Tuning a small helical binder for bacterioferritin

The target is bacterioferritin from Pseudomonadota, a protein that bacteria use to store iron. The site is a stretch of helical surface with neighboring loops, where hydrophobic side chains lie among polar and charged ones.

Target sequence: MLDISTKQKGVPAMQGDQKVIEYLNRGLKMELTAINQYFLHSRLAYDWGYDVLGAKEYEESIDEMRHADEFMQRILFLGGLPNLQELEKLNIGENVREMFQADLAGEQASLELYREAAAYCDSVRDYASRELFIKLIGDEEGHADWLETQLELMDQLGEANYLQTLVGGASEGE

The starting design is a minibinder of 67 residues: SRTVSLEEFADFMRPLLGPFDPDIDEDIKDILDLIAEELDDDGGGTLDEDEFVKYELKLMRRVVAKQ

Modelled complex:
């Protein structure tokens, strides 16, 4: 009779806190949504002739891919399953102002979630998951700050003058 | 125009899902075939926003189902 070998049958070697895994999957859903929204915004910006904005949105989409990969890896490490079934609704702007407003709202929603998740991870001493959320908070704060600044500049300069800053200045590989 | 080519779709999805799906190229091909069948296009078609999300979700579901 196998007294202590039950860990080797049907149970992952690592079993994370279930609510931490739920938070990581909620984060994954936010990141996958952002990846798609920023990619589509990139294509729209290029189509409109705003190559500077197109390159910026593409870079942001790639950054969110890195975040999604980190969430997936952590979920798998903790014995969970990445939830790739659905996204949040994409909010695709019909102009540059709407694009920034939609992206900012998404960043703010992610920040609220990640701050809540970090606090929970801390309460159950899952410090590695906490540090992942804290890292992403820093990245998302930077992007939210940039978006807020663009909206303010658009108000201060006037839309037509602001939009001129988005034309040209090609970035190879973007 | 607010459309994405089928090649851009594939290039977008491969790095996103490839680390988790060793059959990603086959799965992408299956989805591209489905797109061609369902949209009855000339095979050089494009996806609007709704179509892009629809087929991305179909591909994601295939990948998750293998887990």
């Amino acid at each position: 009779m196998l007294d202590i070998s039950t860990k080797q049958k049907g149970v992952p070697a690592m079993q994370g806190d279930q609510k931490v895994i739920e938070y990581l999957n909620r984060g994954l859903k936010m990141e996958l949504t952002a990846i798609n929204q920023y990619f589509l915004h990139s294509r729209l910006a290029y189509d409109w002739g705003y190559d500077v904005l197109g390159a910026k949105e593409y870079e942001e989409s790639i950054d969110e891919m890195r975040h999604a990969d980190e969430f997936m890896q952590r979920i798998l490490f903790l014995g969970g399953l990445p939830n790739l079934q659905e996204l949040e609704k994409l909010n695709i702007g019909e102009n540059v102002r709407e694009m920034f407003q939609a992206d900012l709202a998404g960043e703010q929603a992610s920040l609220e979630l990640y701050r809540e998740a970090a606090a929970y991870c801390d309460s159950v001493r899952d410090y590695a998951s906490r540090e992942l959320f804290i890292k992403l908070i820093g990245d998302e704060e930077g992007h939210a700050d940039w978006l807020e600044t663009q909206l303010e500049l658009m108000d201060q300069l006037g839309e037509a003058n602001y939009l001129q800053t988005l034309v040209g200045g090609a970035s190879e590989g973007e | 125009s607010r459309t994405v080519s089928l090649e851009e779709f594939a290039d977008f999805m491969r790095p996103l899902l490839g680390p988790f799906d060793p059959d990603i190229d086959e799965d992408i091909k299956d989805i591209l075939d489905l797109i061609a069948e369902e949209l009855d296009d000339d095979g050089g078609g494009t996806l609007d926003e709704d179509e892009f999300v629809k087929y991305e979700l179909k591909l994601m579901r295939r990948v998750v189902a293998k887990q």

Each candidate makes one substitution in the parent, meaning the best design so far, and is compared with it. Nothing here is measured in a lab: the structures and the outcomes are all computed.

In the binder's third helix, E56 makes a hydrogen bond to target N36. True or false: E56L would raise the binder's affinity?

Prediction: false. Modelled affinity falls, and the binder no longer has a reliable placement on the target. Leucine's side chain cannot form hydrogen bonds, so losing the link to N36 is a likely cause.

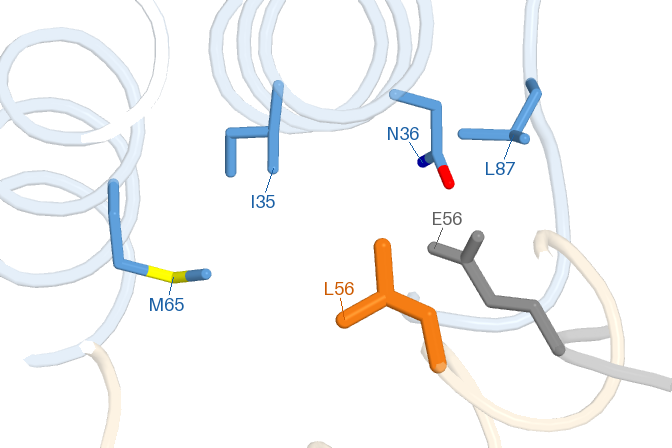
Binder substitution E56L near target I35, N36, M65 and L87, with the old side chain in gray, the new one in orange and target residues in blue. Only one of the repeated predictions is pictured each time, with dashes for its possible hydrogen bonds; some don't hold up in repeat predictions, and the text doesn't count them.

One turn along that helix, binder M60 rests against L84 in a target loop. What is the expected effect of M60V?

Prediction: it should diminish binding. The modelled complex is too uncertain to read contacts from. Valine may be too short to reach L84, and its branching close to the backbone suits a helix less well.

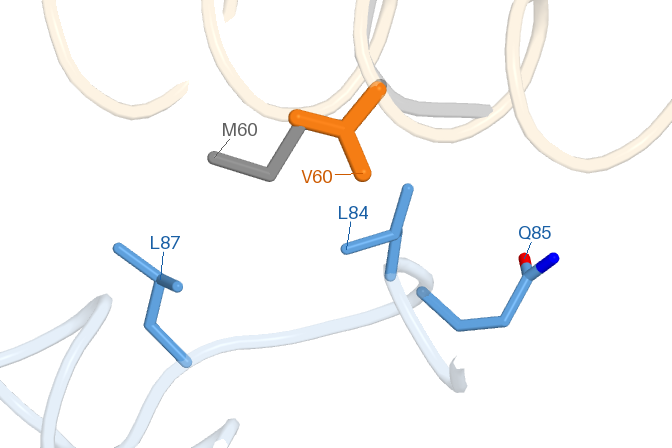
M60V laid onto the parent's pose, with target L84, Q85 and L87.

Binder E56 still pairs with target N36 in the parent. What does E56Y do to the strength of the complex?

Prediction: it weakens the complex, and no trustworthy arrangement emerges. Tyrosine can form hydrogen bonds, but its bulky ring probably holds the hydroxyl away from where glutamate's oxygens sit.

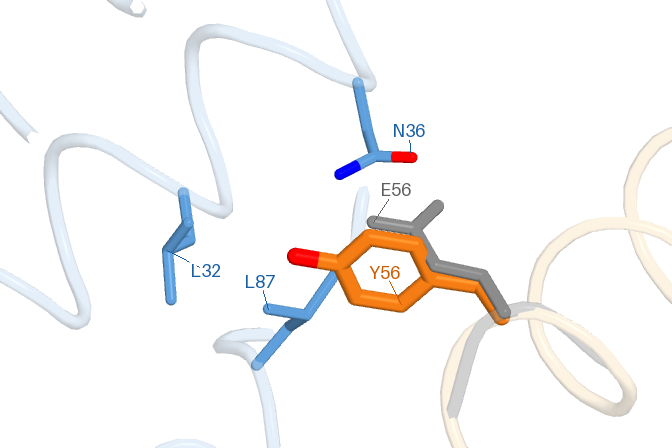
E56Y overlaid on the parent's pose, beside target L32, N36 and L87.

E56S puts a small polar side chain in place of the same partner of target N36. Is this a better binder, a worse one or an equivalent?

Prediction: a worse binder, whose position on the target is uncertain. Serine avoids the bulk of a ring but may fall short of N36.

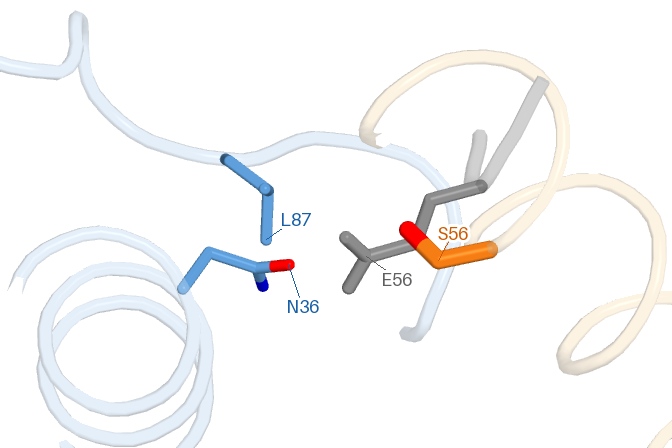
E56S with target N36 and L87.

Threonine offers a hydroxyl and a methyl group where binder E56 meets target N36. What does E56T do to binding?

Prediction: it weakens binding, again without a dependable structure. Like serine, threonine probably lacks the reach. The starting design remains the parent.

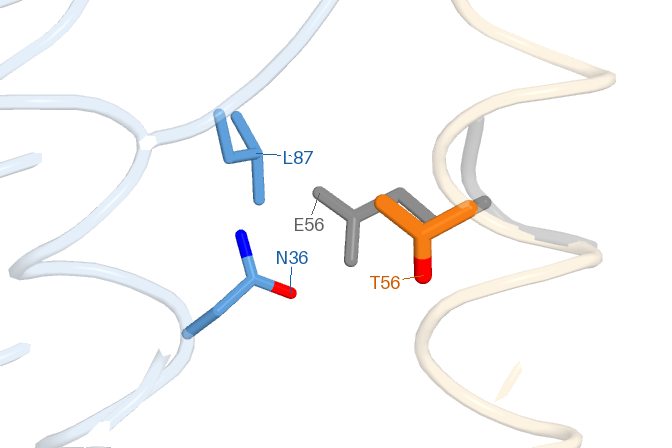
E56T placed on the parent's pose, next to target N36 and L87.

In the binder's first helix, L16 lies against target L32 and M65. True or false: L16F would boost affinity?

Prediction: true, computed affinity rises. F16 keeps M65 and touches target M72 in place of L32. Elsewhere, binder R61 gains a hydrogen bond to the backbone of target L84. Flexible methionines fit well around aromatic rings, so the larger side chain plausibly fills this patch better. L16F is carried forward.

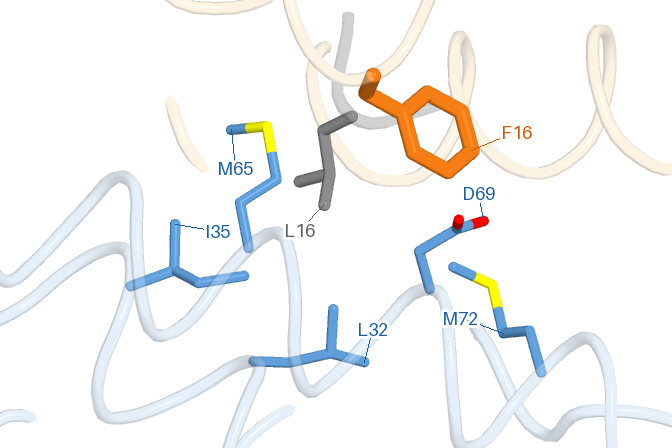
L16F among target L32, I35, M65, D69 and M72.

Binder L57, in the third helix, contacts target loop residues E86 and L87. What effect should we expect from L57V?

Prediction: binding should diminish sharply, with no clear way for the binder to sit. Both side chains are hydrophobic, which suggests that leucine's length and shape, or its greater comfort in a helix, matter here.

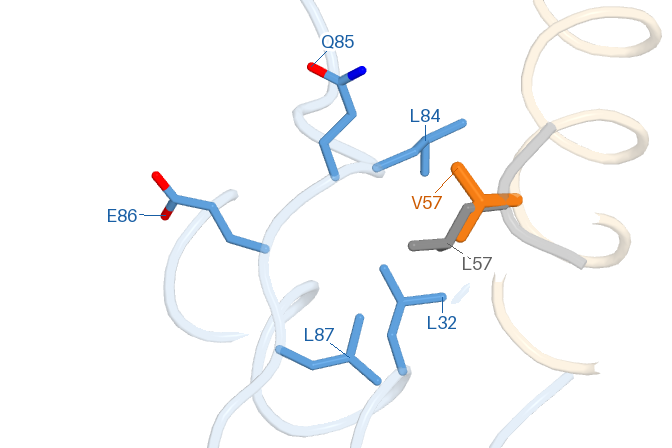
L57V with target L32, L84, Q85, E86 and L87.

In the first helix, binder F12 nestles among target I35, F39, Y58 and M65. What does F12W do to the strength of the complex?

Prediction: it weakens it. W12 keeps those neighbors and adds target S61, but binder V4 loses target F39 and binder F52 loses target N36. The bigger ring may make room for itself at the expense of packing nearby.

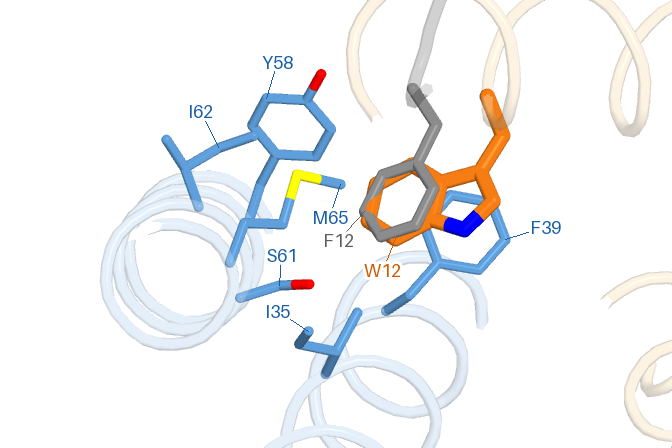
F12W surrounded by target I35, F39, Y58, S61, I62 and M65.

E56D keeps the negative charge of the binder residue that bonds to target N36 and shortens it by one carbon. Is the result better, worse or equivalent?

Prediction: a far worse binder, with no reliable bound structure. Charge alone is apparently not enough, and the carboxylate probably needs glutamate's full length to meet N36.

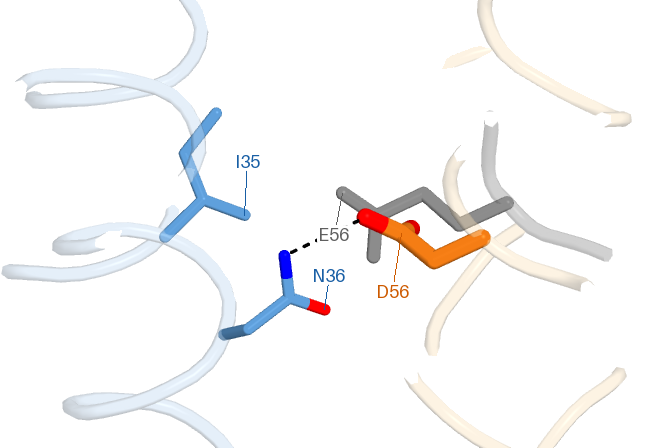
E56D beside target I35 and N36.

Lysine is long and flexible but positively charged. What does E56K, at the same contact with target N36, do to binding?

Prediction: it greatly weakens binding and leaves the placement in doubt. Lysine can donate hydrogen bonds but cannot accept one from asparagine's amide. Together, the substitutions here suggest a need for an acceptor held at just the distance glutamate provides.

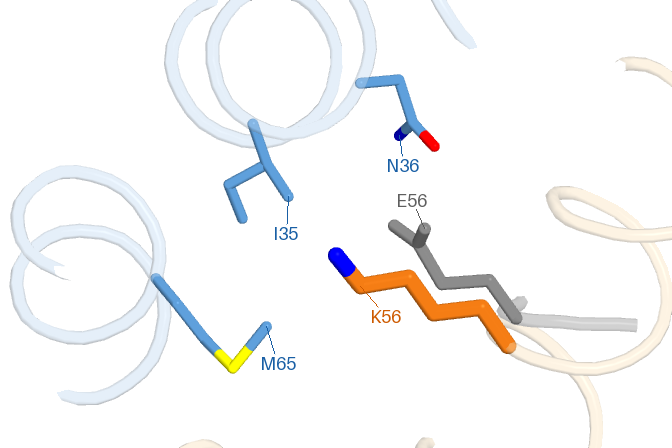
E56K superimposed on the parent's pose, with target I35, N36 and M65.

Binder R61, in the third helix, leans on target L84 and hydrogen bonds to its backbone. True or false: R61K would increase affinity?

Prediction: false, expected affinity drops. K61 still touches L84, but the hydrogen bond is gone. Since the charge is unchanged, arginine's longer reach and broad donor group are the likely advantage.

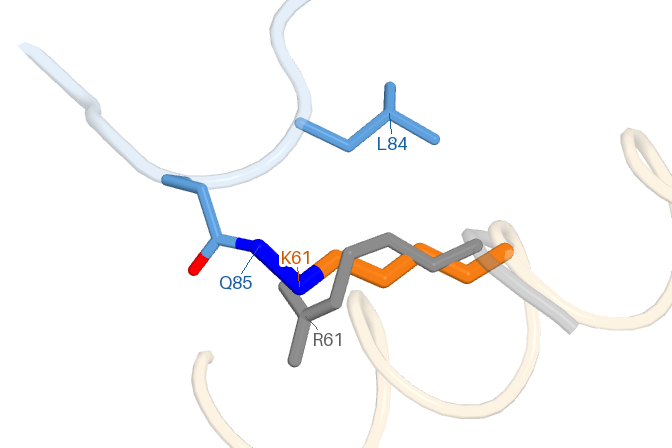
R61K next to target L84 and Q85.

Earlier in the third helix, binder E49 sits against target L40. What is the expected effect of E49F?

Prediction: it should enhance binding. F49 keeps L40 and also reaches target N36 and L90, while binder F16 picks up target D69. Binder R2 lets go of target I92, and binder F52 of target N36. A nonpolar ring probably suits these leucines better than a charged group does. E49F joins L16F in the parent.

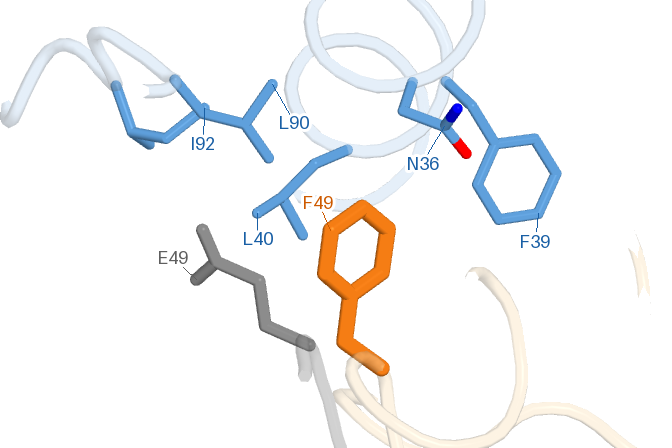
E49F with target N36, F39, L40, L90 and I92.

Binder E8, in the first helix, forms a salt bridge with target R43. What does E8Q do to the strength of the complex?

Prediction: it weakens the complex a great deal. Q8 only grazes target F39 and R43. Binder T3 loses its backbone hydrogen bond to R43, and binder F12 loses target S61 and I62, although binder F20 gains target D69. Glutamine is nearly the same size as glutamate, so the missing charge is the likely cause. The salt bridge may also hold R43 in place for T3.

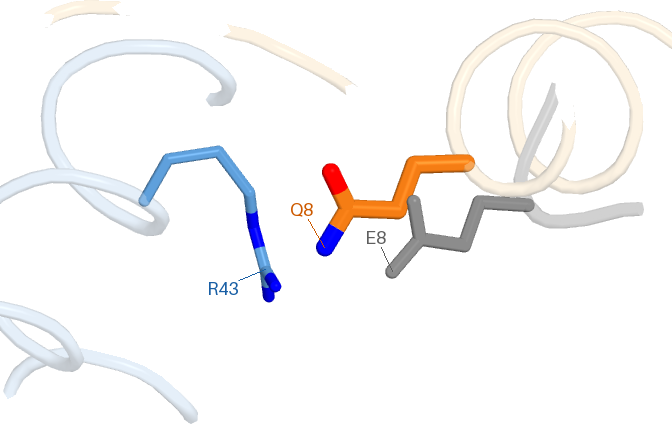
E8Q and target R43.

In the current parent, binder F12 touches target I35, F39, Y58, S61, I62 and M65. Does F12W in this setting give a better, worse or equivalent binder?

Prediction: a worse binder. W12 keeps all of those except I62, which binder P15 also loses. Binder F16 trades target D69 for L32, binder F20 gains target D69 and M72, and binder F49 loses target N36. These mixed changes do not clearly explain the result, but a setback in two different parents suggests tryptophan fits this spot less well.

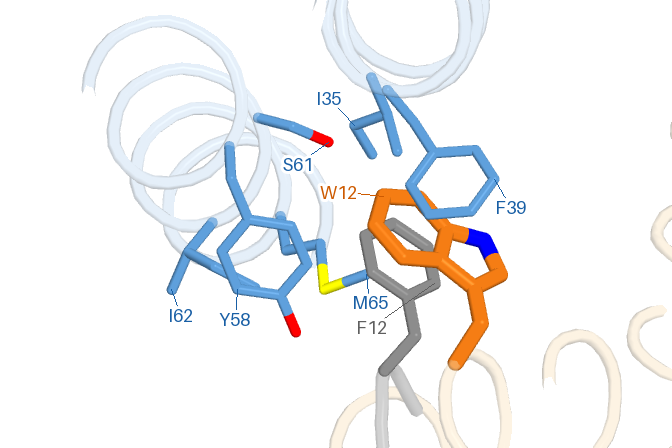
F12W in the parent carrying F49, with target I35, F39, Y58, S61, I62 and M65.

Binder F20, in the first helix, touches target M72 and L76 in the starting design but has no consistent partner in the parent. What does F20W do to binding?

Prediction: it strengthens binding. W20 lies against target I4, D69, M72, Q73 and L76, and hydrogen bonds to D69. The binder shifts as well: its F16 gains target L32 and I35, its F49 gains target I92, and its F12 leaves target Y58, S61 and I62. Tryptophan likely helps by spanning more surface and offering a ring NH that phenylalanine lacks. F20W is kept.

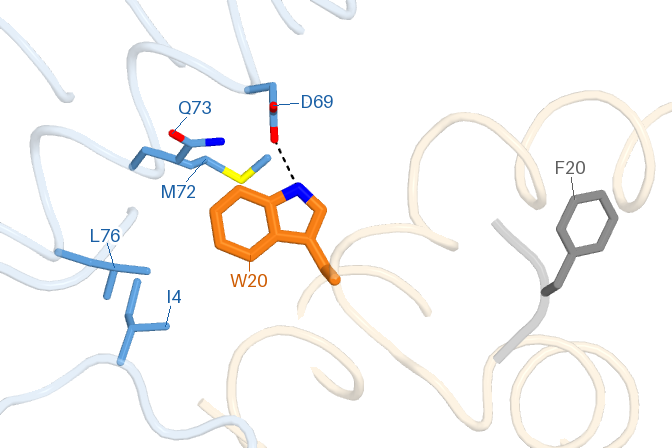
F20W with the old binder laid onto the new pose, showing target I4, D69, M72, Q73 and L76.

The best design overall carries L16F, E49F and F20W. It is predicted to bind far better than the starting design, and its interface is modelled with confidence.

Final sequence: SRTVSLEEFADFMRPFLGPWDPDIDEDIKDILDLIAEELDDDGGGTLDFDEFVKYELKLMRRVVAKQ

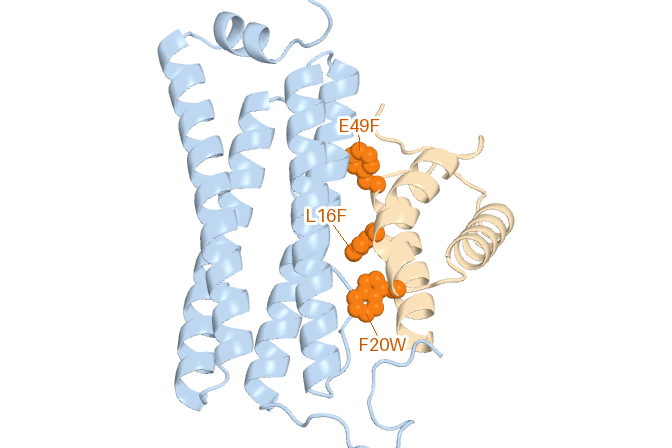
The whole final complex, with the target in pale blue, the binder in pale orange and the substituted side chains F16, W20 and F49 as orange spheres.

So what does this target want from a binder? The predictions favor aromatic side chains matched to their surroundings. That means phenylalanine at binder position 12 against target I35, F39 and M65, phenylalanine at 16 against target L32, I35, M65 and A68, and phenylalanine at 49 against target L40 and I92. At 20 they favor tryptophan, which can both cover the surface around target M72 and bond to D69.

They also favor specific polar partners: glutamate at binder position 8 for the salt bridge with target R43, glutamate at 56 for target N36, and arginine at 61 for the backbone of target L84. Along the target loop from L84 to L87, they prefer the longer hydrophobic side chains of binder L57 and M60.

The changes to avoid, by these predictions, are valine at 57 or 60, tryptophan at 12, glutamine at 8, lysine at 61 and every replacement tried at 56. Even substitutions that look conservative can be costly when they take away the reach, charge or hydrogen bond that a position supplies.